The target is a bacterial MbtH-like domain-containing protein: MSFDRDDTNFRVLVNHEEQYSLWPDYKSVPGGWRDTGVSGNRAHCLQHIESVWVDMRPRSLREFMQQQAANAPRQ

We start from this antibody Fv: VH: QVQLVQSGAEVKKPGASVKVSCKAFGYISLNDMIHWVRQAPGQGLEWVGWILLHIGMTKYAQKFQGRVTMTRDTSISTAYMELSRLRSDDTAVYYCARWWYDDDGSLSMVWGQGTMVTVSS VL: DIQMTQSPSSVSASVGDRVTIACRASQDIYNYLNWYQQRPGKAPQLLIYAASRLQSGVPSRFSGSGSGTDFTLTINSLQPEDFATYYCQQLKSYPYTFGGGTKLEIK

All structures and binding effects here are predictions from modelled interfaces, not measurements.

## Variant 1: VH L30F and Y101L

We begin with VH L30F and Y101L, numbering each chain sequentially, and the pair is predicted to weaken binding greatly. In the starting design, our reference, VH Leu30 in CDR-H1 rests against the target's Ser21, Trp23 and Trp33, with a backbone hydrogen bond to Ser21. VH Tyr101 in CDR-H3 covers target Pro58 and Leu61.

Phenylalanine may crowd the first site, or leucine may underfill the second. The variant cannot be placed reliably on the target, so we cannot tell.

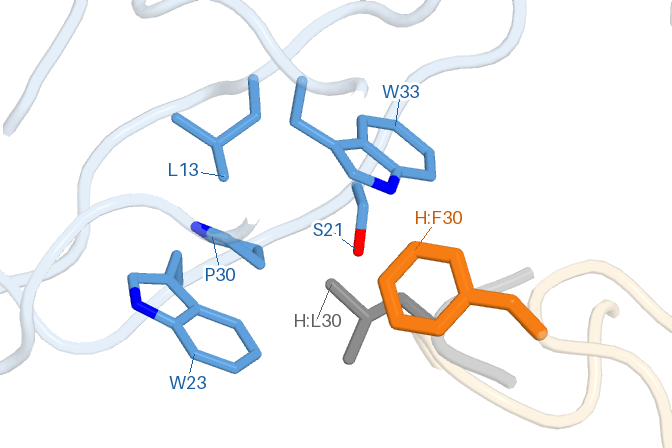
VH L30F near target Ser21, Trp23 and Trp33, with the old side chain gray, the new one orange and the target's residues blue. These views use one predicted model apiece and draw its polar contacts as dashes; the discussion ignores those that don't recur across predictions.

## Variant 2: VH G56L and G105L

Putting leucines in place of glycines, with VH G56L and G105L, is predicted to weaken binding. VH Leu56 only grazes target Asp4 and Arg42, while VH Leu105 settles against target Ser60 and Leu61, which the glycine hardly reaches.

But look at CDR-H1: VH Leu30 loses its packing and hydrogen bond with target Ser21, and VH Asn31 loses its hydrogen bond to target Gln19. Extra bulk may shift the antibody, gaining contact in one loop at another's expense.

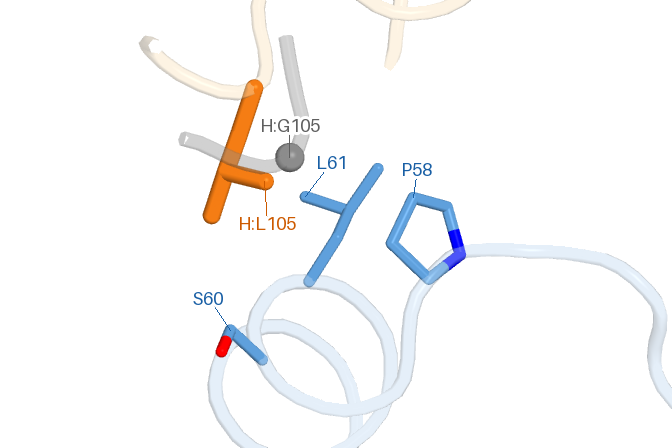
VH G105L beside target Pro58, Ser60 and Leu61.

## Variant 3: VL S52G

With VL S52G, predicted binding is essentially unchanged. This CDR-L2 serine just brushes target Phe64, and glycine makes no lasting contact, so there seems to be little to lose. We keep the reference as it is.

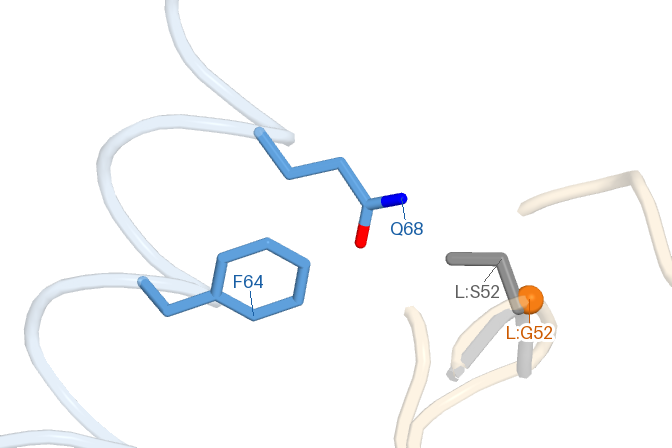
VL S52G with target Phe64 and Gln68.

## Variant 4: VH I55W and VL R53I

Next come VH I55W and VL R53I, which together are predicted to weaken binding sharply. In the reference, VH Ile55 in CDR-H2 fits against target Ser21, Leu22 and Leu46, and its backbone hydrogen-bonds to target Arg42. VL Arg53 lies along target Leu61 and Phe64.

Tryptophan may be too large for the isoleucine's place, but we have no dependable structure for the variant, and either substitution could be responsible.

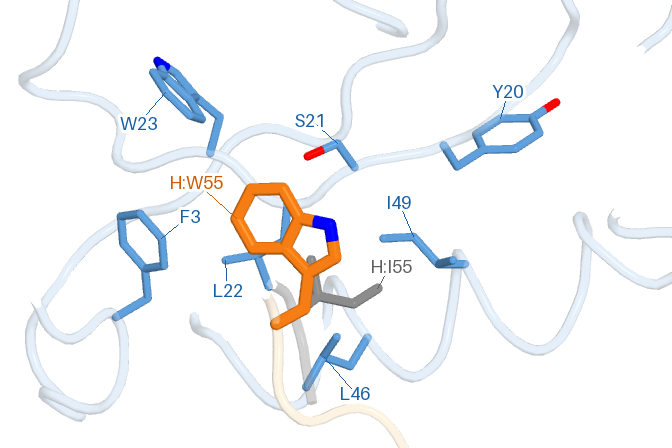
VH I55W among target Ser21, Leu22, Leu46 and Ile49.

## Variant 5: VH L52R

On its own, VH L52R is predicted to weaken binding. The CDR-H2 leucine sits against target Trp53 and Met56, a hydrophobic surface. The new arrangement is uncertain, but a plausible cost is that arginine would give up water there without finding a compensating charge.

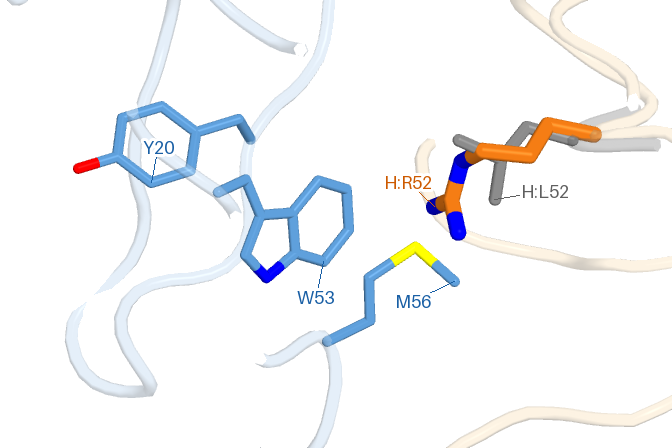
VH L52R near target Tyr20, Trp53 and Met56.

## Variant 6: VH G105V and VL Y32L

Combine VH G105V with VL Y32L, and the prediction is weaker binding. VL Tyr32 in CDR-L1 contacts target Arg57 and Met65 and hydrogen-bonds to that arginine. Leucine has neither the ring nor the hydroxyl.

Valine at VH 105 could also constrain the loop beside target Pro58, Ser60 and Leu61. Without a trustworthy model of this complex, both explanations remain open.

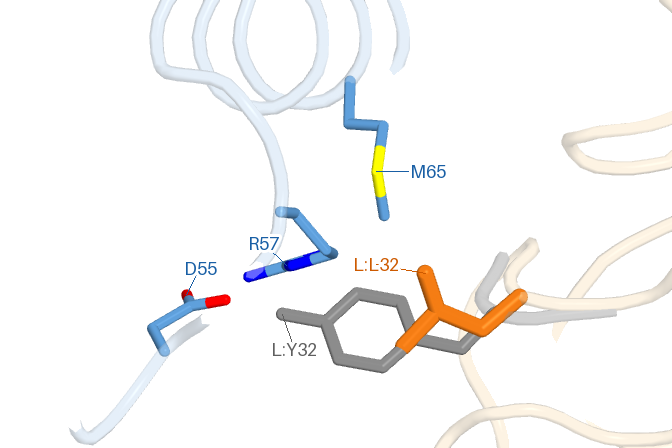
VL Y32L with target Asp55, Arg57 and Met65.

## Variant 7: VH W50M

The substitution VH W50M is predicted to weaken binding. The CDR-H2 tryptophan presses against target Met56, whereas methionine finds no stable contact. VH Met33 also leaves target Met56, and VL Tyr32 loses its hydrogen bond to target Arg57, although the backbone of VL Leu91 gains one. The broad, rigid ring probably offers support that a flexible chain cannot.

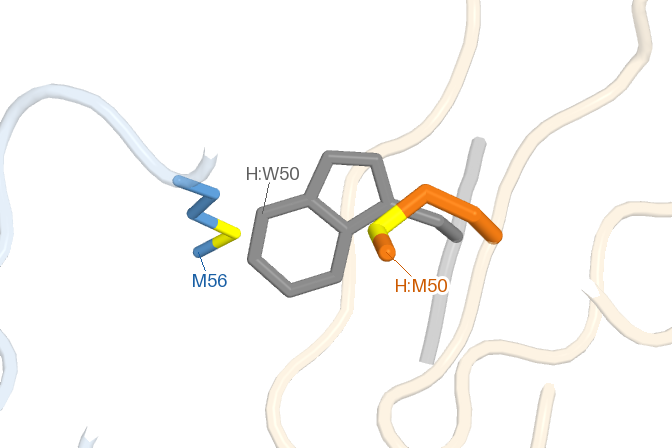
VH W50M beside target Met56.

## Variant 8: VL N31G

Now take VL N31G, which is predicted to strengthen binding. Locally we lose contact: the CDR-L1 asparagine leans on target Met65, and glycine scarcely reaches it. However, VL Tyr32 now meets target Leu61, and the backbone of VL Lys92 gains a hydrogen bond to target Arg57.

Removing the side chain may let the neighbouring loops settle more closely. This variant becomes the reference.

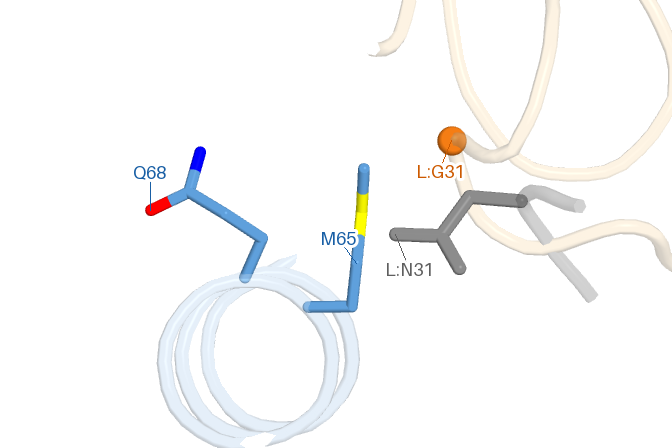
VL N31G near target Met65 and Gln68.

## Variant 9: VH G105R with VL Y30A, G31V and Y32L

Against that new reference, VH G105R with VL Y30A, G31V and Y32L is predicted to weaken binding. VH Arg105 gains packing against target Ser60, while VL Ala30 and Val31 only skim target Met65. VL Leu32 keeps target Arg57 and Met65 but gives up Leu61.

The VL Lys92 backbone bond to target Arg57 also goes, as does the contact of VH Leu52 with target Met56. The gains that accompany VL Gly31 are thus undone, though we cannot single out a substitution.

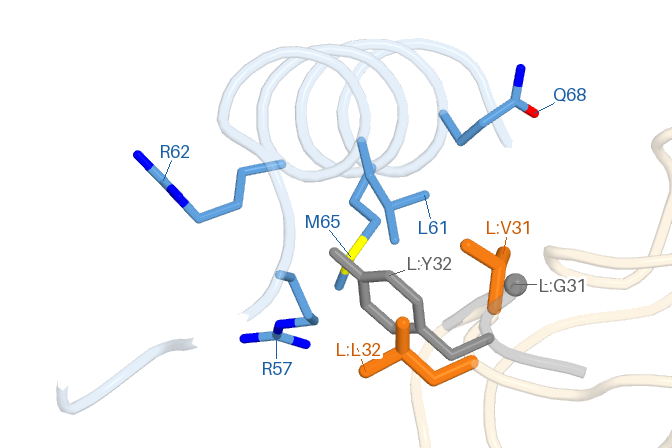
VL Y32L and G31V with target Arg57, Leu61 and Met65.

## Variant 10: VH M57Y

For VH M57Y, weaker binding is predicted. In the reference, this CDR-H2 methionine stretches across target Ile49, Glu50 and Met56, and tyrosine retains only Glu50. A flexible chain seems to follow this surface better than a flat ring.

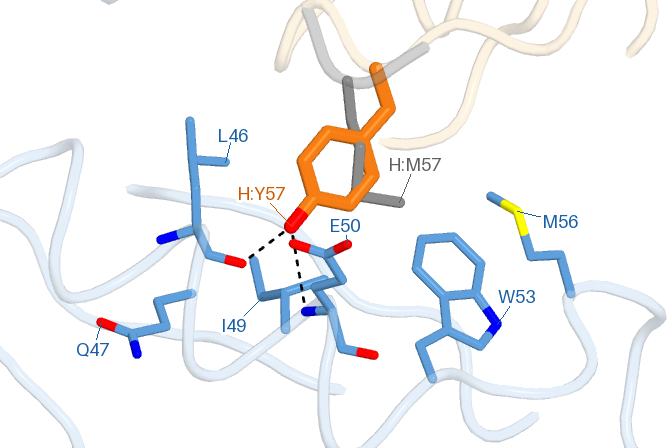
VH M57Y near target Ile49, Glu50 and Met56.

## Variant 11: VL L91I

VL L91I leaves predicted binding about where it is. This CDR-L3 position hydrogen-bonds to target Arg57 through its backbone, which isoleucine does too. That probably explains the tolerance, and the reference keeps leucine.

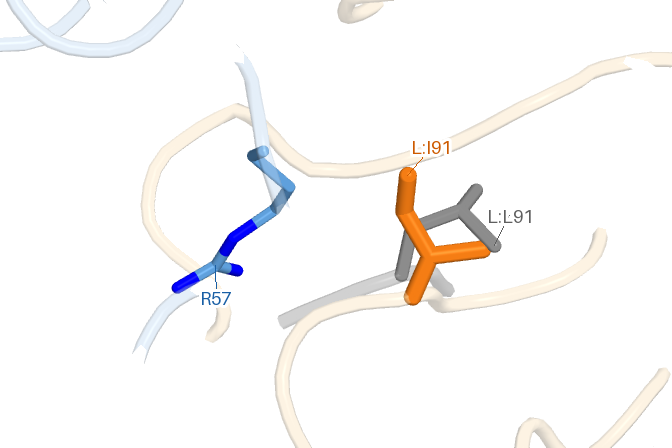
VL L91I beside target Arg57.

## Variant 12: VH Y101D

Introducing an acid with VH Y101D is predicted to weaken binding severely. Aspartate still touches target Pro58 and even hydrogen-bonds to the side chain and backbone of target Ser60. But it abandons target Leu61 and brings a negative charge close to target Glu17. The backbone bond from VL Lys92 to target Arg57 disappears as well.

The new hydrogen bonds apparently cannot pay for charge repulsion and lost hydrophobic cover.

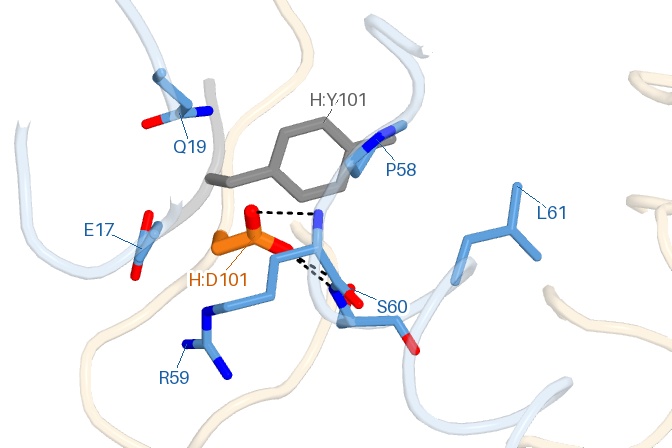
VH Y101D among target Glu17, Pro58, Ser60 and Leu61.

## Variant 13: VH W50N and VL Y32D

Together, VH W50N and VL Y32D are predicted to weaken binding greatly. Small polar groups replace the VH ring on target Met56 and the VL ring on target Arg57, Leu61 and Met65.

You might expect aspartate to pair with that arginine, but no reliable arrangement emerges to support the idea. Lost aromatic packing is a reasonable explanation, with each position's share unknown.

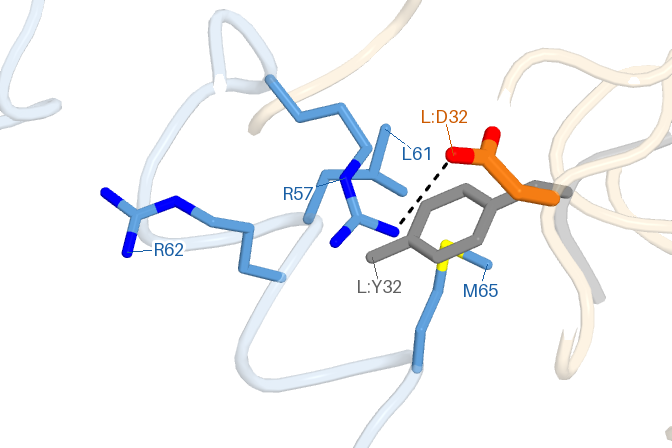
VL Y32D with target Arg57, Leu61, Arg62 and Met65.

## Variant 14: VL R53M

VL R53M makes no appreciable difference to predicted binding. The CDR-L2 arginine rests on target Phe64, which methionine touches only lightly. This contact appears to contribute little, and we do not carry the substitution forward.

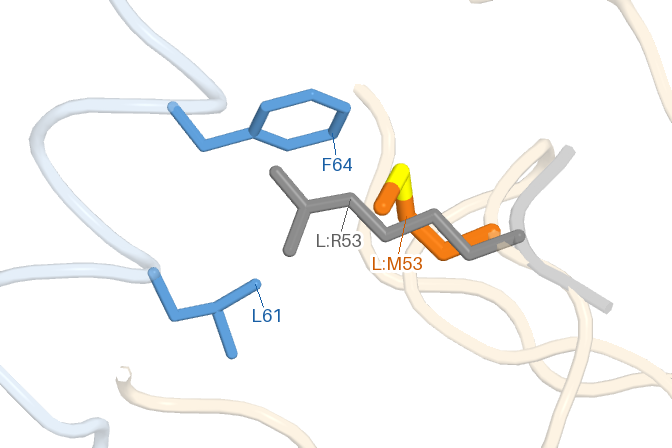
VL R53M near target Leu61 and Phe64.

## Variant 15: VH L52I, I55L and Y101W with VL K92Q

Here VH L52I, I55L and Y101W join VL K92Q, and the set is predicted to strengthen binding. VH Ile52 keeps target Trp53 but lets go of Met56. VH Leu55 preserves the isoleucine's contacts and adds target Ile49, while nearby VH Met57 picks up target Leu46. VH Trp101 covers target Pro58 and Leu61, as tyrosine does.

VL Gln92 retains the backbone bond to target Arg57 and adds a side-chain hydrogen bond; a neutral amide can accept one from arginine, which lysine cannot. The credit belongs to the whole set, which enters the reference.

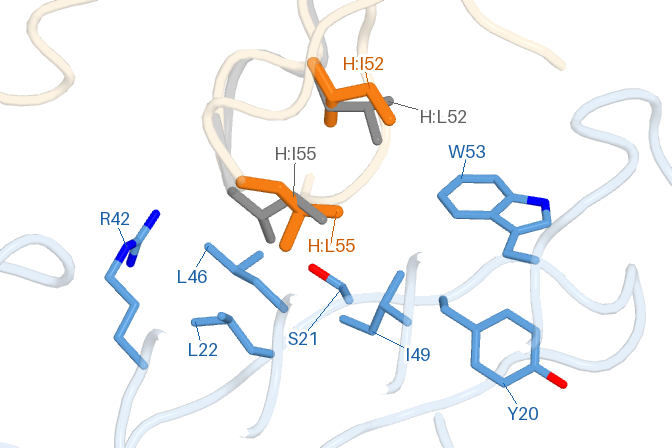
VH I55L and L52I with target Ser21, Leu22, Leu46, Ile49 and Trp53.

## Variant 16: VH S29F and W100R

Adding VH S29F in CDR-H1 and W100R in CDR-H3 is predicted to strengthen binding. Neither position holds a steady contact with the target, before or after, so direct contacts do not explain it.

Elsewhere, VH Asn31 gains packing on target Gln19, VH Met57 trades target Leu46 for Trp53 and Met56, and VH Leu30 loses its backbone bond to target Ser21. An indirect effect on loop shape is possible. We keep both substitutions.

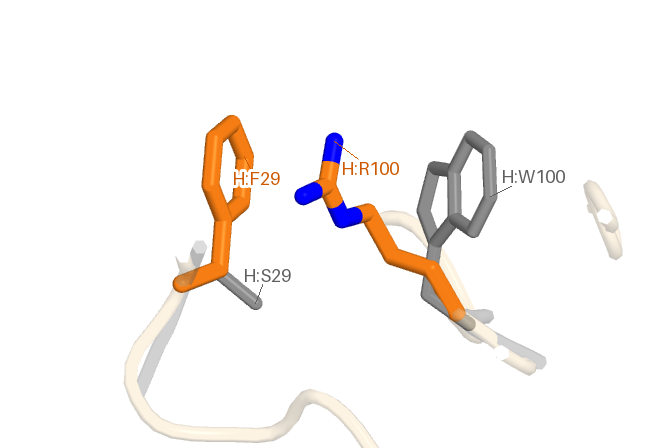
VH S29F and W100R, with no target residue near enough to be drawn.

## What the predictions favor

The best design overall is this last reference: VH: QVQLVQSGAEVKKPGASVKVSCKAFGYIFLNDMIHWVRQAPGQGLEWVGWIILHLGMTKYAQKFQGRVTMTRDTSISTAYMELSRLRSDDTAVYYCARWRWDDDGSLSMVWGQGTMVTVSS VL: DIQMTQSPSSVSASVGDRVTIACRASQDIYGYLNWYQQRPGKAPQLLIYAASRLQSGVPSRFSGSGSGTDFTLTINSLQPEDFATYYCQQLQSYPYTFGGGTKLEIK

It carries VH S29F, L52I, I55L, W100R and Y101W, with VL N31G and K92Q. It is predicted to bind far more strongly than the start, and its interface is modelled with confidence.

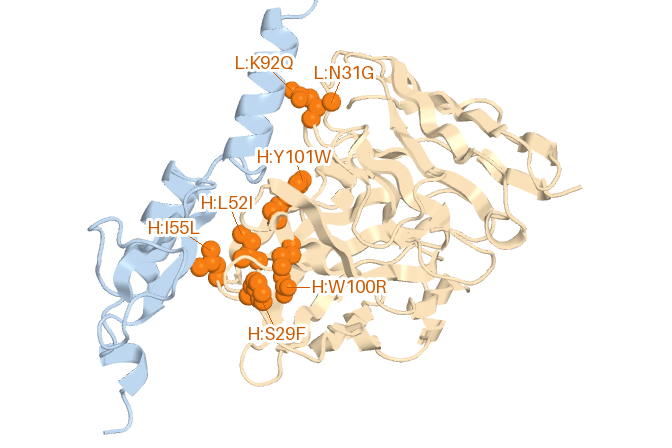
The whole final complex, with the target pale blue, the binder pale orange and side chains that differ from the start as orange spheres.

So what does this target want? The predictions favor aromatic rings at VH 50 against target Met56, at VH 101 over target Pro58 and Leu61, and at VL 32 against target Arg57, Leu61 and Met65. They favor medium-sized hydrophobic chains elsewhere: VH Leu30 by target Trp23 and Trp33, leucine or isoleucine at VH 52 and 55 by target Trp53, Leu22 and Leu46, and a flexible methionine at VH 57. The evidence at VH 30, VH 55 and VL 32 comes only from combined substitutions.

Around target Arg57, the favored design offers hydrogen bonds from the backbone of VL 91 and 92 and from the VL Gln92 side chain, with glycine at VL 31 apparently leaving room. The predictions disfavor a positive charge at VH 52, an acid at VH 101, and trading the interface rings for smaller side chains. Every variant that enlarges VH Gly105 also fares worse, though always alongside other substitutions, so glycine remains the safer choice there.